Biochemist: Which surface does this minibinder cover on its target, a DUF1858 domain-containing protein from Bacteroidales?

The target is MSINKYTPIHRVLTTYPQLIHRLVKRDSRYVSLINPVSTCTLGHCTTIESIAFTVGDDMETLLTYLKGEMEREDIQFKY

The 88-residue starting design is NALRELLRNGKLLIDEYKKTGRVNYEILIAVNYFLGEAGGEEALRVAASIYKFFKKQPSEEAAEAALSIKRSVRSMPGNELFEKFLKQ

Here is the predicted structure of the unmutated complex.
Amino acid sequence: MSINKYTPIHRVLTTYPQLIHRLVKRDSRYVSLINPVSTCTLGHCTTIESIAFTVGDDMETLLTYLKGEMEREDIQFKY
Amino acid sequence: NALRELLRNGKLLIDEYKKTGRVNYEILIAVNYFLGEAGGEEALRVAASIYKFFKKQPSEEAAEAALSIKRSVRSMPGNELFEKFLKQ
């Protein structure tokens, strides 16, 4: 899949669930992603830009990381 | 306890779907996280149960949820048991 700063982070992590542990272990500021509110609709899911801003991370660094990890999974998935 | 959290979030995921017709993606992420943390035969059995529930649903969101769980299982040691539990 192709992503940008407007892509909901939950879309990435549901498509590539292997990245959940990797992201949290790399940067514990993202531990909030595994502590769900009791209700969440697609309209309320945060974007890559928004979650990076919320935790104080650099959005471009996060986006670049996710793209690289997704590419690795896509190669492994093919083979 | 990761297995307890997997069971709790799996139930929440299904219950929210039954109430709303929608998949709560925050809960699905928690399910996949605790599935990997717990691991083992019982976690795979729970994963198969959740997968079968969503596979039966008519919505595209439910199909995506089932696929997400299957992808999480593929990265787990001993995941061949998942296919066995699907047939039960």

Structural biologist: It covers a mostly helical patch. The binder's second helix lies across target His10, Leu13, Thr14, Pro17, Ile20, His21, Ile34 and Pro36, while its fourth meets target Thr14, Thr15 and Pro17. All structures and outcomes here are computed, and none is measured.

Biochemist: Each round edits the best design so far. What does p.Glu26Pro do to the starting binder?

Structural biologist: It is predicted to be tolerated. In the second helix, glutamate rests against target His10, whereas proline meets target Pro36. The exchange brings no clear gain and is not kept.

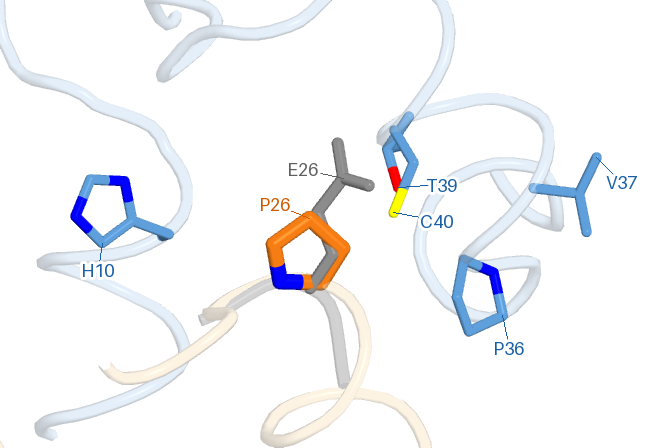
The p.Glu26Pro edit, with the old side chain gray, the new one orange, and target residues including His10 and Pro36 blue. In every panel, a dashed line is a polar contact in that particular model; the text goes by what most predictions agree on, which may be fewer bonds.

Biochemist: And p.Tyr33Ala, further along that helix?

Structural biologist: That is predicted to be very damaging. Tyrosine covers target Ile20, His21 and Ile34. Alanine keeps the backbone hydrogen bond to His21 but no longer reaches Ile20, and binder Glu37 loses its hold on His21. The ring probably fills space that a methyl group cannot.

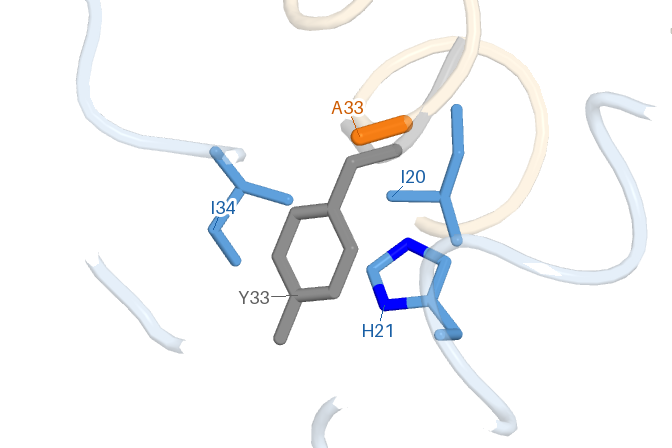
The p.Tyr33Ala edit beside target Ile20, His21 and Ile34.

Biochemist: What about p.Tyr33Lys?

Structural biologist: By the model, it is far less likely to bind. The binder cannot be placed reliably, so its new contacts are unknown. A flexible, charged side chain presumably suits the two target isoleucines poorly.

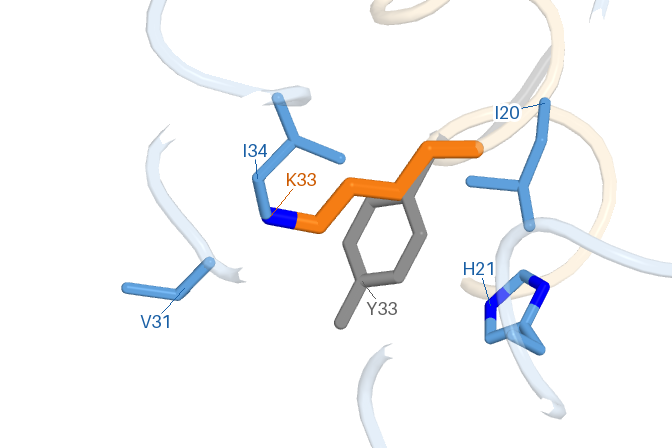
The p.Tyr33Lys variant laid onto the earlier pose, near target Ile20, His21 and Ile34.

Biochemist: How does p.Arg71Thr fare in the fourth helix?

Structural biologist: It is predicted to be harmless, though it is not adopted. Arginine touches target Thr15 and Pro17 and hydrogen bonds to the Thr15 backbone. Threonine retains only Pro17, suggesting that this bond is dispensable.

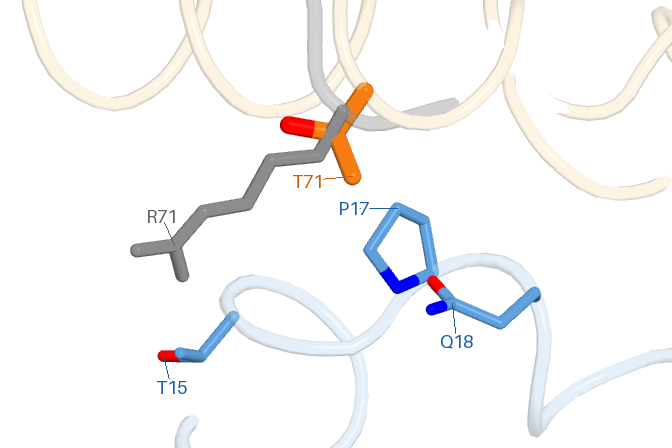
The p.Arg71Thr edit beside target Thr15 and Pro17.

Biochemist: What happens with p.Asn9Ile, p.Asn24Leu and p.Asn32Met together?

Structural biologist: The result is expected to be a much weaker binder. Originally, binder Asn9 in the first helix grazes target Pro36, the binder's loop residue Asn24 skims target Thr39 and Cys40, and binder Asn32 sits against target Pro17. With all three made hydrophobic, no dependable arrangement emerges, and no single edit can be blamed.

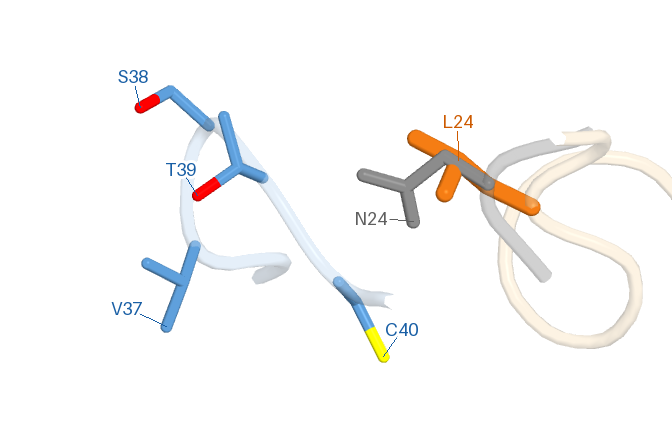
The p.Asn24Leu edit laid onto the earlier pose, near target Thr39 and Cys40.

Biochemist: And p.Glu37Asn, in the second helix?

Structural biologist: It is predicted to be harmful. Glutamate leans on target His21 and hydrogen bonds to it, while asparagine hardly reaches it, probably because it is shorter.

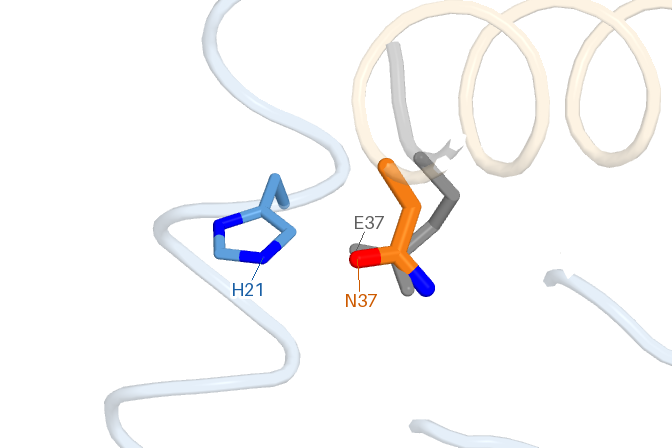
The p.Glu37Asn edit beside target His21.

Biochemist: What does p.Glu16Tyr do in the first helix?

Structural biologist: It makes the design less likely to bind, by the model. Glutamate only brushes target Ser38, and tyrosine finds no lasting partner, so the contacts do not explain the decline.

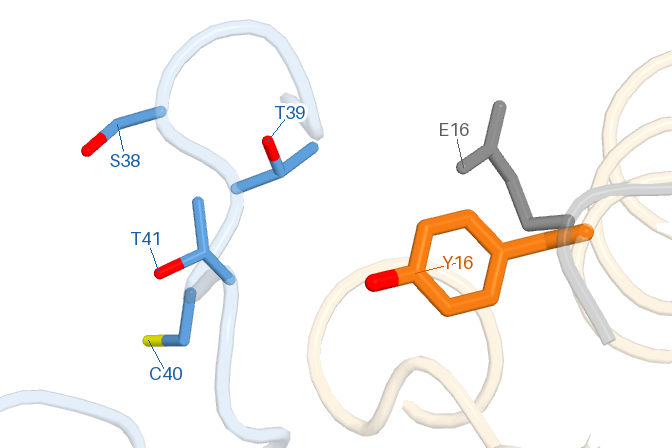
The p.Glu16Tyr edit with target Ser38 and its neighbours.

Biochemist: How about a round combining p.Tyr25Leu, p.Ile29Gln and p.Glu37Asn?

Structural biologist: That set is predicted to be highly damaging. Binder position 25 shifts from target Thr14 to His10 and Arg11. Binder Gln29 loses target Thr14 and hydrogen bonds to the target's Leu33 backbone, but puts a polar amide against its Leu13 and Ile20, which may be costly. Both hydrogen bonds to target His21 also disappear, so the blame may be shared.

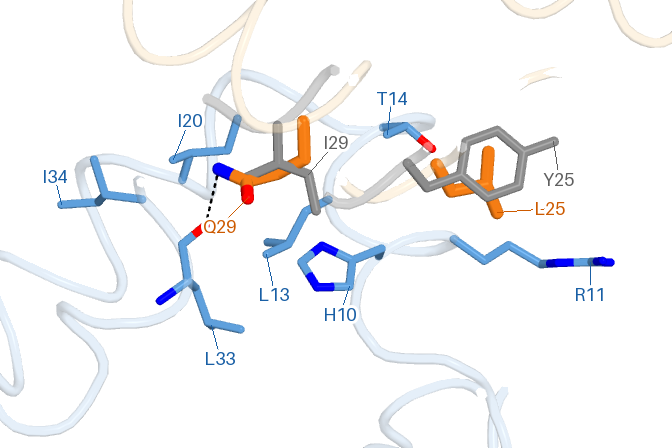
The p.Ile29Gln and p.Tyr25Leu edits among target His10, Arg11, Leu13, Thr14 and Ile20.

Biochemist: And p.Arg22Trp, p.Val23Met and p.Glu37Arg?

Structural biologist: Together they are predicted to be tolerated, leaving the starting design in place. Binder loop positions 22 and 23 have no stable target contact before or after. Binder Arg37 scarcely meets target His21, and binder Tyr33 loses its backbone bond to that histidine. Those hydrogen bonds thus seem negotiable, though the contacts leave unclear why this set fares better than asparagine at 37.

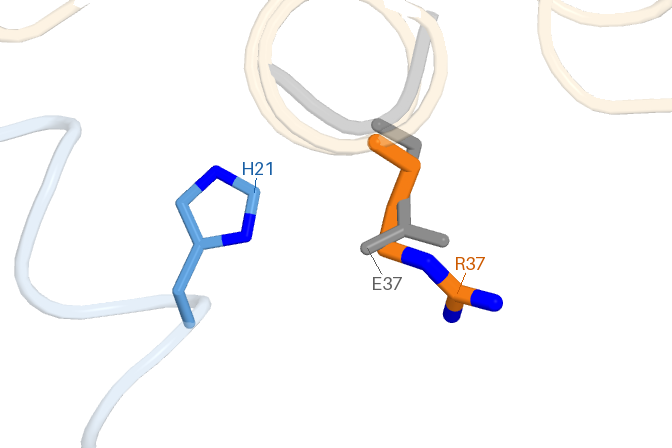
The p.Glu37Arg edit beside target His21.

Biochemist: What comes of pairing p.Glu26Pro with p.Arg71Lys?

Structural biologist: The pair is predicted to be advantageous and gives the new best design so far. Binder position 26 trades target His10 for Thr39. Binder Lys71 keeps the bond to the target's Thr15 backbone and the contact with its Pro17, while binder Glu64 and Ser68 settle against target Thr14. Proline often suits the start of a helix, but alone it makes little difference, so the gain may come from lysine or from the combination.

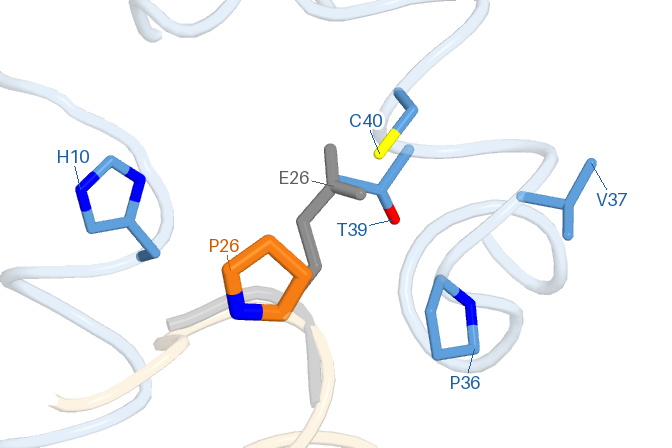
The p.Glu26Pro edit near target His10, Pro36 and Thr39.

Biochemist: From there, what about p.Ile27Phe, p.Ser68Thr and p.Ser72Arg?

Structural biologist: Expect a weaker binder, so these are dropped. Binder position 27 still meets target Pro36. In the fourth helix, Thr68 adds target Pro17 and Arg72 adds target Gln18, while binder Glu37 gains a salt bridge with target Lys25. However, binder Tyr33 loses its bond to target His21, and binder Glu64 leaves target Thr14. The added bulk may shift how the helices sit.

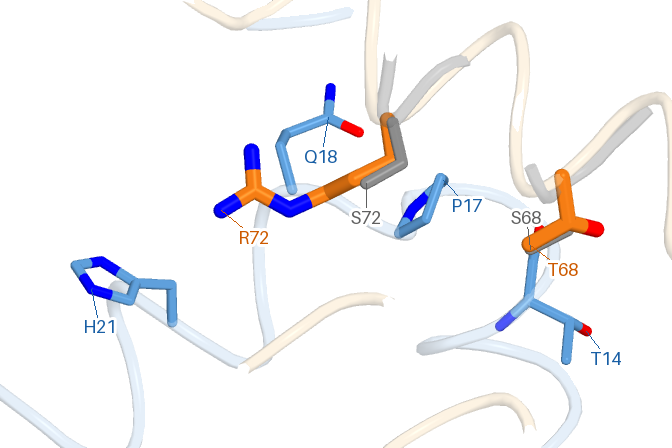
The p.Ser68Thr and p.Ser72Arg edits beside target Thr14, Pro17 and Gln18.

Biochemist: What does p.Ile29Val do?

Structural biologist: It is predicted to be helpful and is carried forward. Valine touches target His10, Leu13 and Ile20, just as isoleucine does in the best design so far, so the contacts offer no explanation. Perhaps a slightly smaller side chain that remains hydrophobic fits more comfortably.

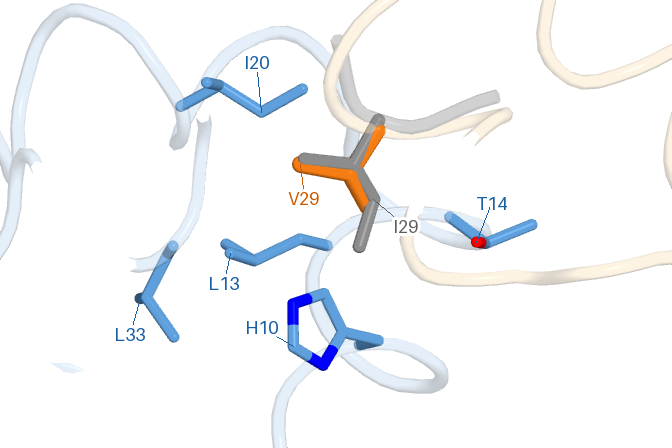
The p.Ile29Val edit among target His10, Leu13 and Ile20.

Biochemist: And p.Asn9Tyr, p.Lys11Arg and p.Tyr25Pro?

Structural biologist: This design is more likely to bind, by the model, and all three edits stay. Binder Tyr9 lies against target Pro36, which asparagine only grazes. Binder position 25 moves from target Arg11 and Thr14 to His10, and binder Glu64 loses a salt bridge with target Arg11. The binder's own position 11 makes no steady contact either way. The new ring contacts may help, but no edit is isolated.

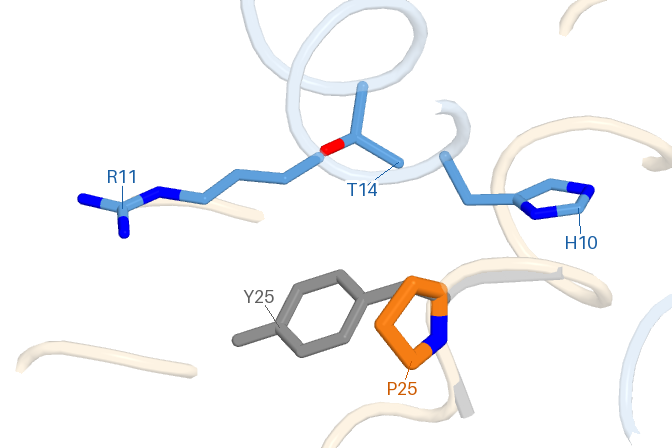
The p.Tyr25Pro edit beside target His10, Arg11 and Thr14.

Biochemist: How do p.Tyr33Pro, p.Lys71Ile and p.Arg74Val fare?

Structural biologist: They are predicted to be severely harmful and are discarded. Beforehand, binder Tyr33 covers target Ile20, His21 and Ile34, binder Lys71 bonds to target Thr15, and binder Arg74 brushes target Phe77. Afterwards, the model finds no trustworthy placement. Proline is a plausible culprit, since it removes the aromatic ring and can distort the middle of a helix, but the other edits may contribute.

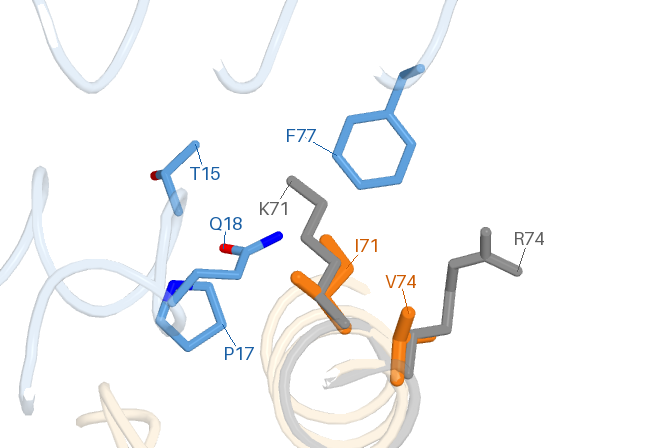
The p.Lys71Ile and p.Arg74Val edits laid onto the earlier pose, near target Thr15, Pro17 and Phe77.

Biochemist: What about p.Pro26Glu with p.Val29Ser?

Structural biologist: A far weaker binder is expected, and neither edit is kept. By now, binder Pro26 nestles among target His10, Pro36, Cys40 and Cys45. Glutamate gains a hydrogen bond to target Thr39 but loses both cysteines. Serine keeps target His10 while giving up Leu13 and Ile20, and binder Tyr33 loses its backbone bond. Reduced hydrophobic contact is the likely cost.

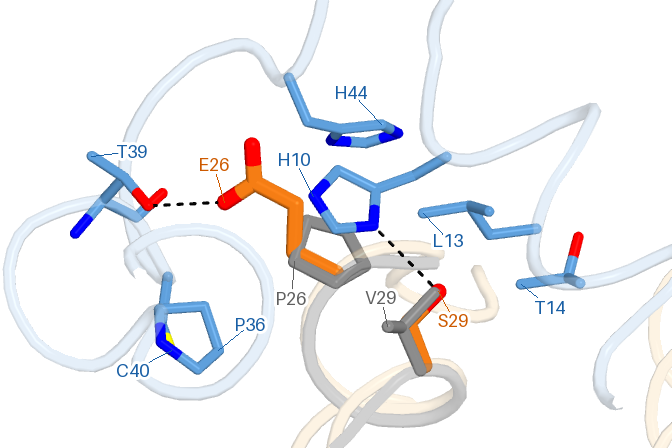
The p.Pro26Glu and p.Val29Ser edits near target His10, Leu13, Pro36, Thr39 and Cys40.

Biochemist: And p.Phe34Trp with p.Pro58Lys?

Structural biologist: They are predicted to be harmless but are not retained. In the second helix, phenylalanine rests on target Ile34, which tryptophan only skims. Binder loop position 58 has no regular partner in either form, while binder Arg74 gains contact with target Phe77, possibly offsetting the loss.

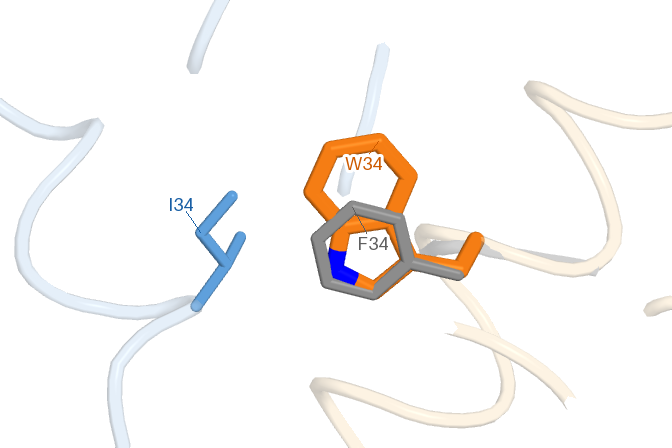
The p.Phe34Trp edit beside target Ile34.

Biochemist: Which design is best overall?

Structural biologist: The one carrying p.Asn9Tyr, p.Lys11Arg, p.Tyr25Pro, p.Glu26Pro, p.Ile29Val and p.Arg71Lys. It has a confidently predicted interface and is expected to be a much stronger binder than the starting design.

Its sequence is NALRELLRYGRLLIDEYKKTGRVNPPILVAVNYFLGEAGGEEALRVAASIYKFFKKQPSEEAAEAALSIKKSVRSMPGNELFEKFLKQ

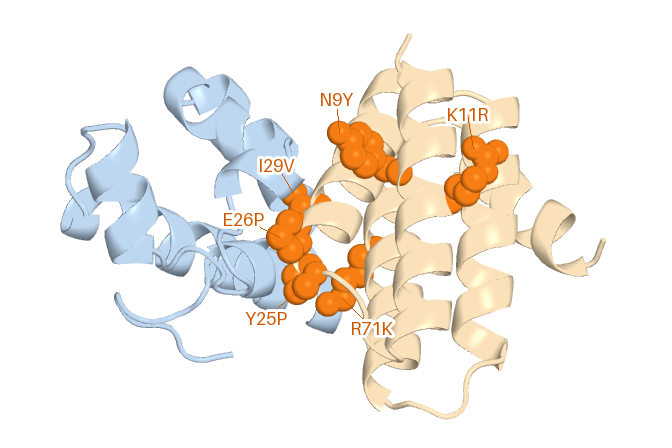
The final complex, with the target pale blue, the binder pale orange and side chains that differ from the start as orange spheres.

Biochemist: So what does this target want from a binder?

Structural biologist: The predictions favor a largely hydrophobic face on the binder's second helix. The clearest preferences are tyrosine at 33, over target Ile20, His21 and Ile34, and a compact valine at 29, against target His10, Leu13 and Ile20. Binder prolines at 25 and 26 near target His10, Tyr9 over target Pro36, and Lys71 by target Pro17 are favored too, though only in combinations. At binder position 37, glutamate beats asparagine beside target His21.

The predictions argue against replacing binder Tyr33 and, less certainly because the edits come in groups, against polar residues at 29, added bulk across 27, 68 and 72, or making 9, 24 and 32 hydrophobic all at once.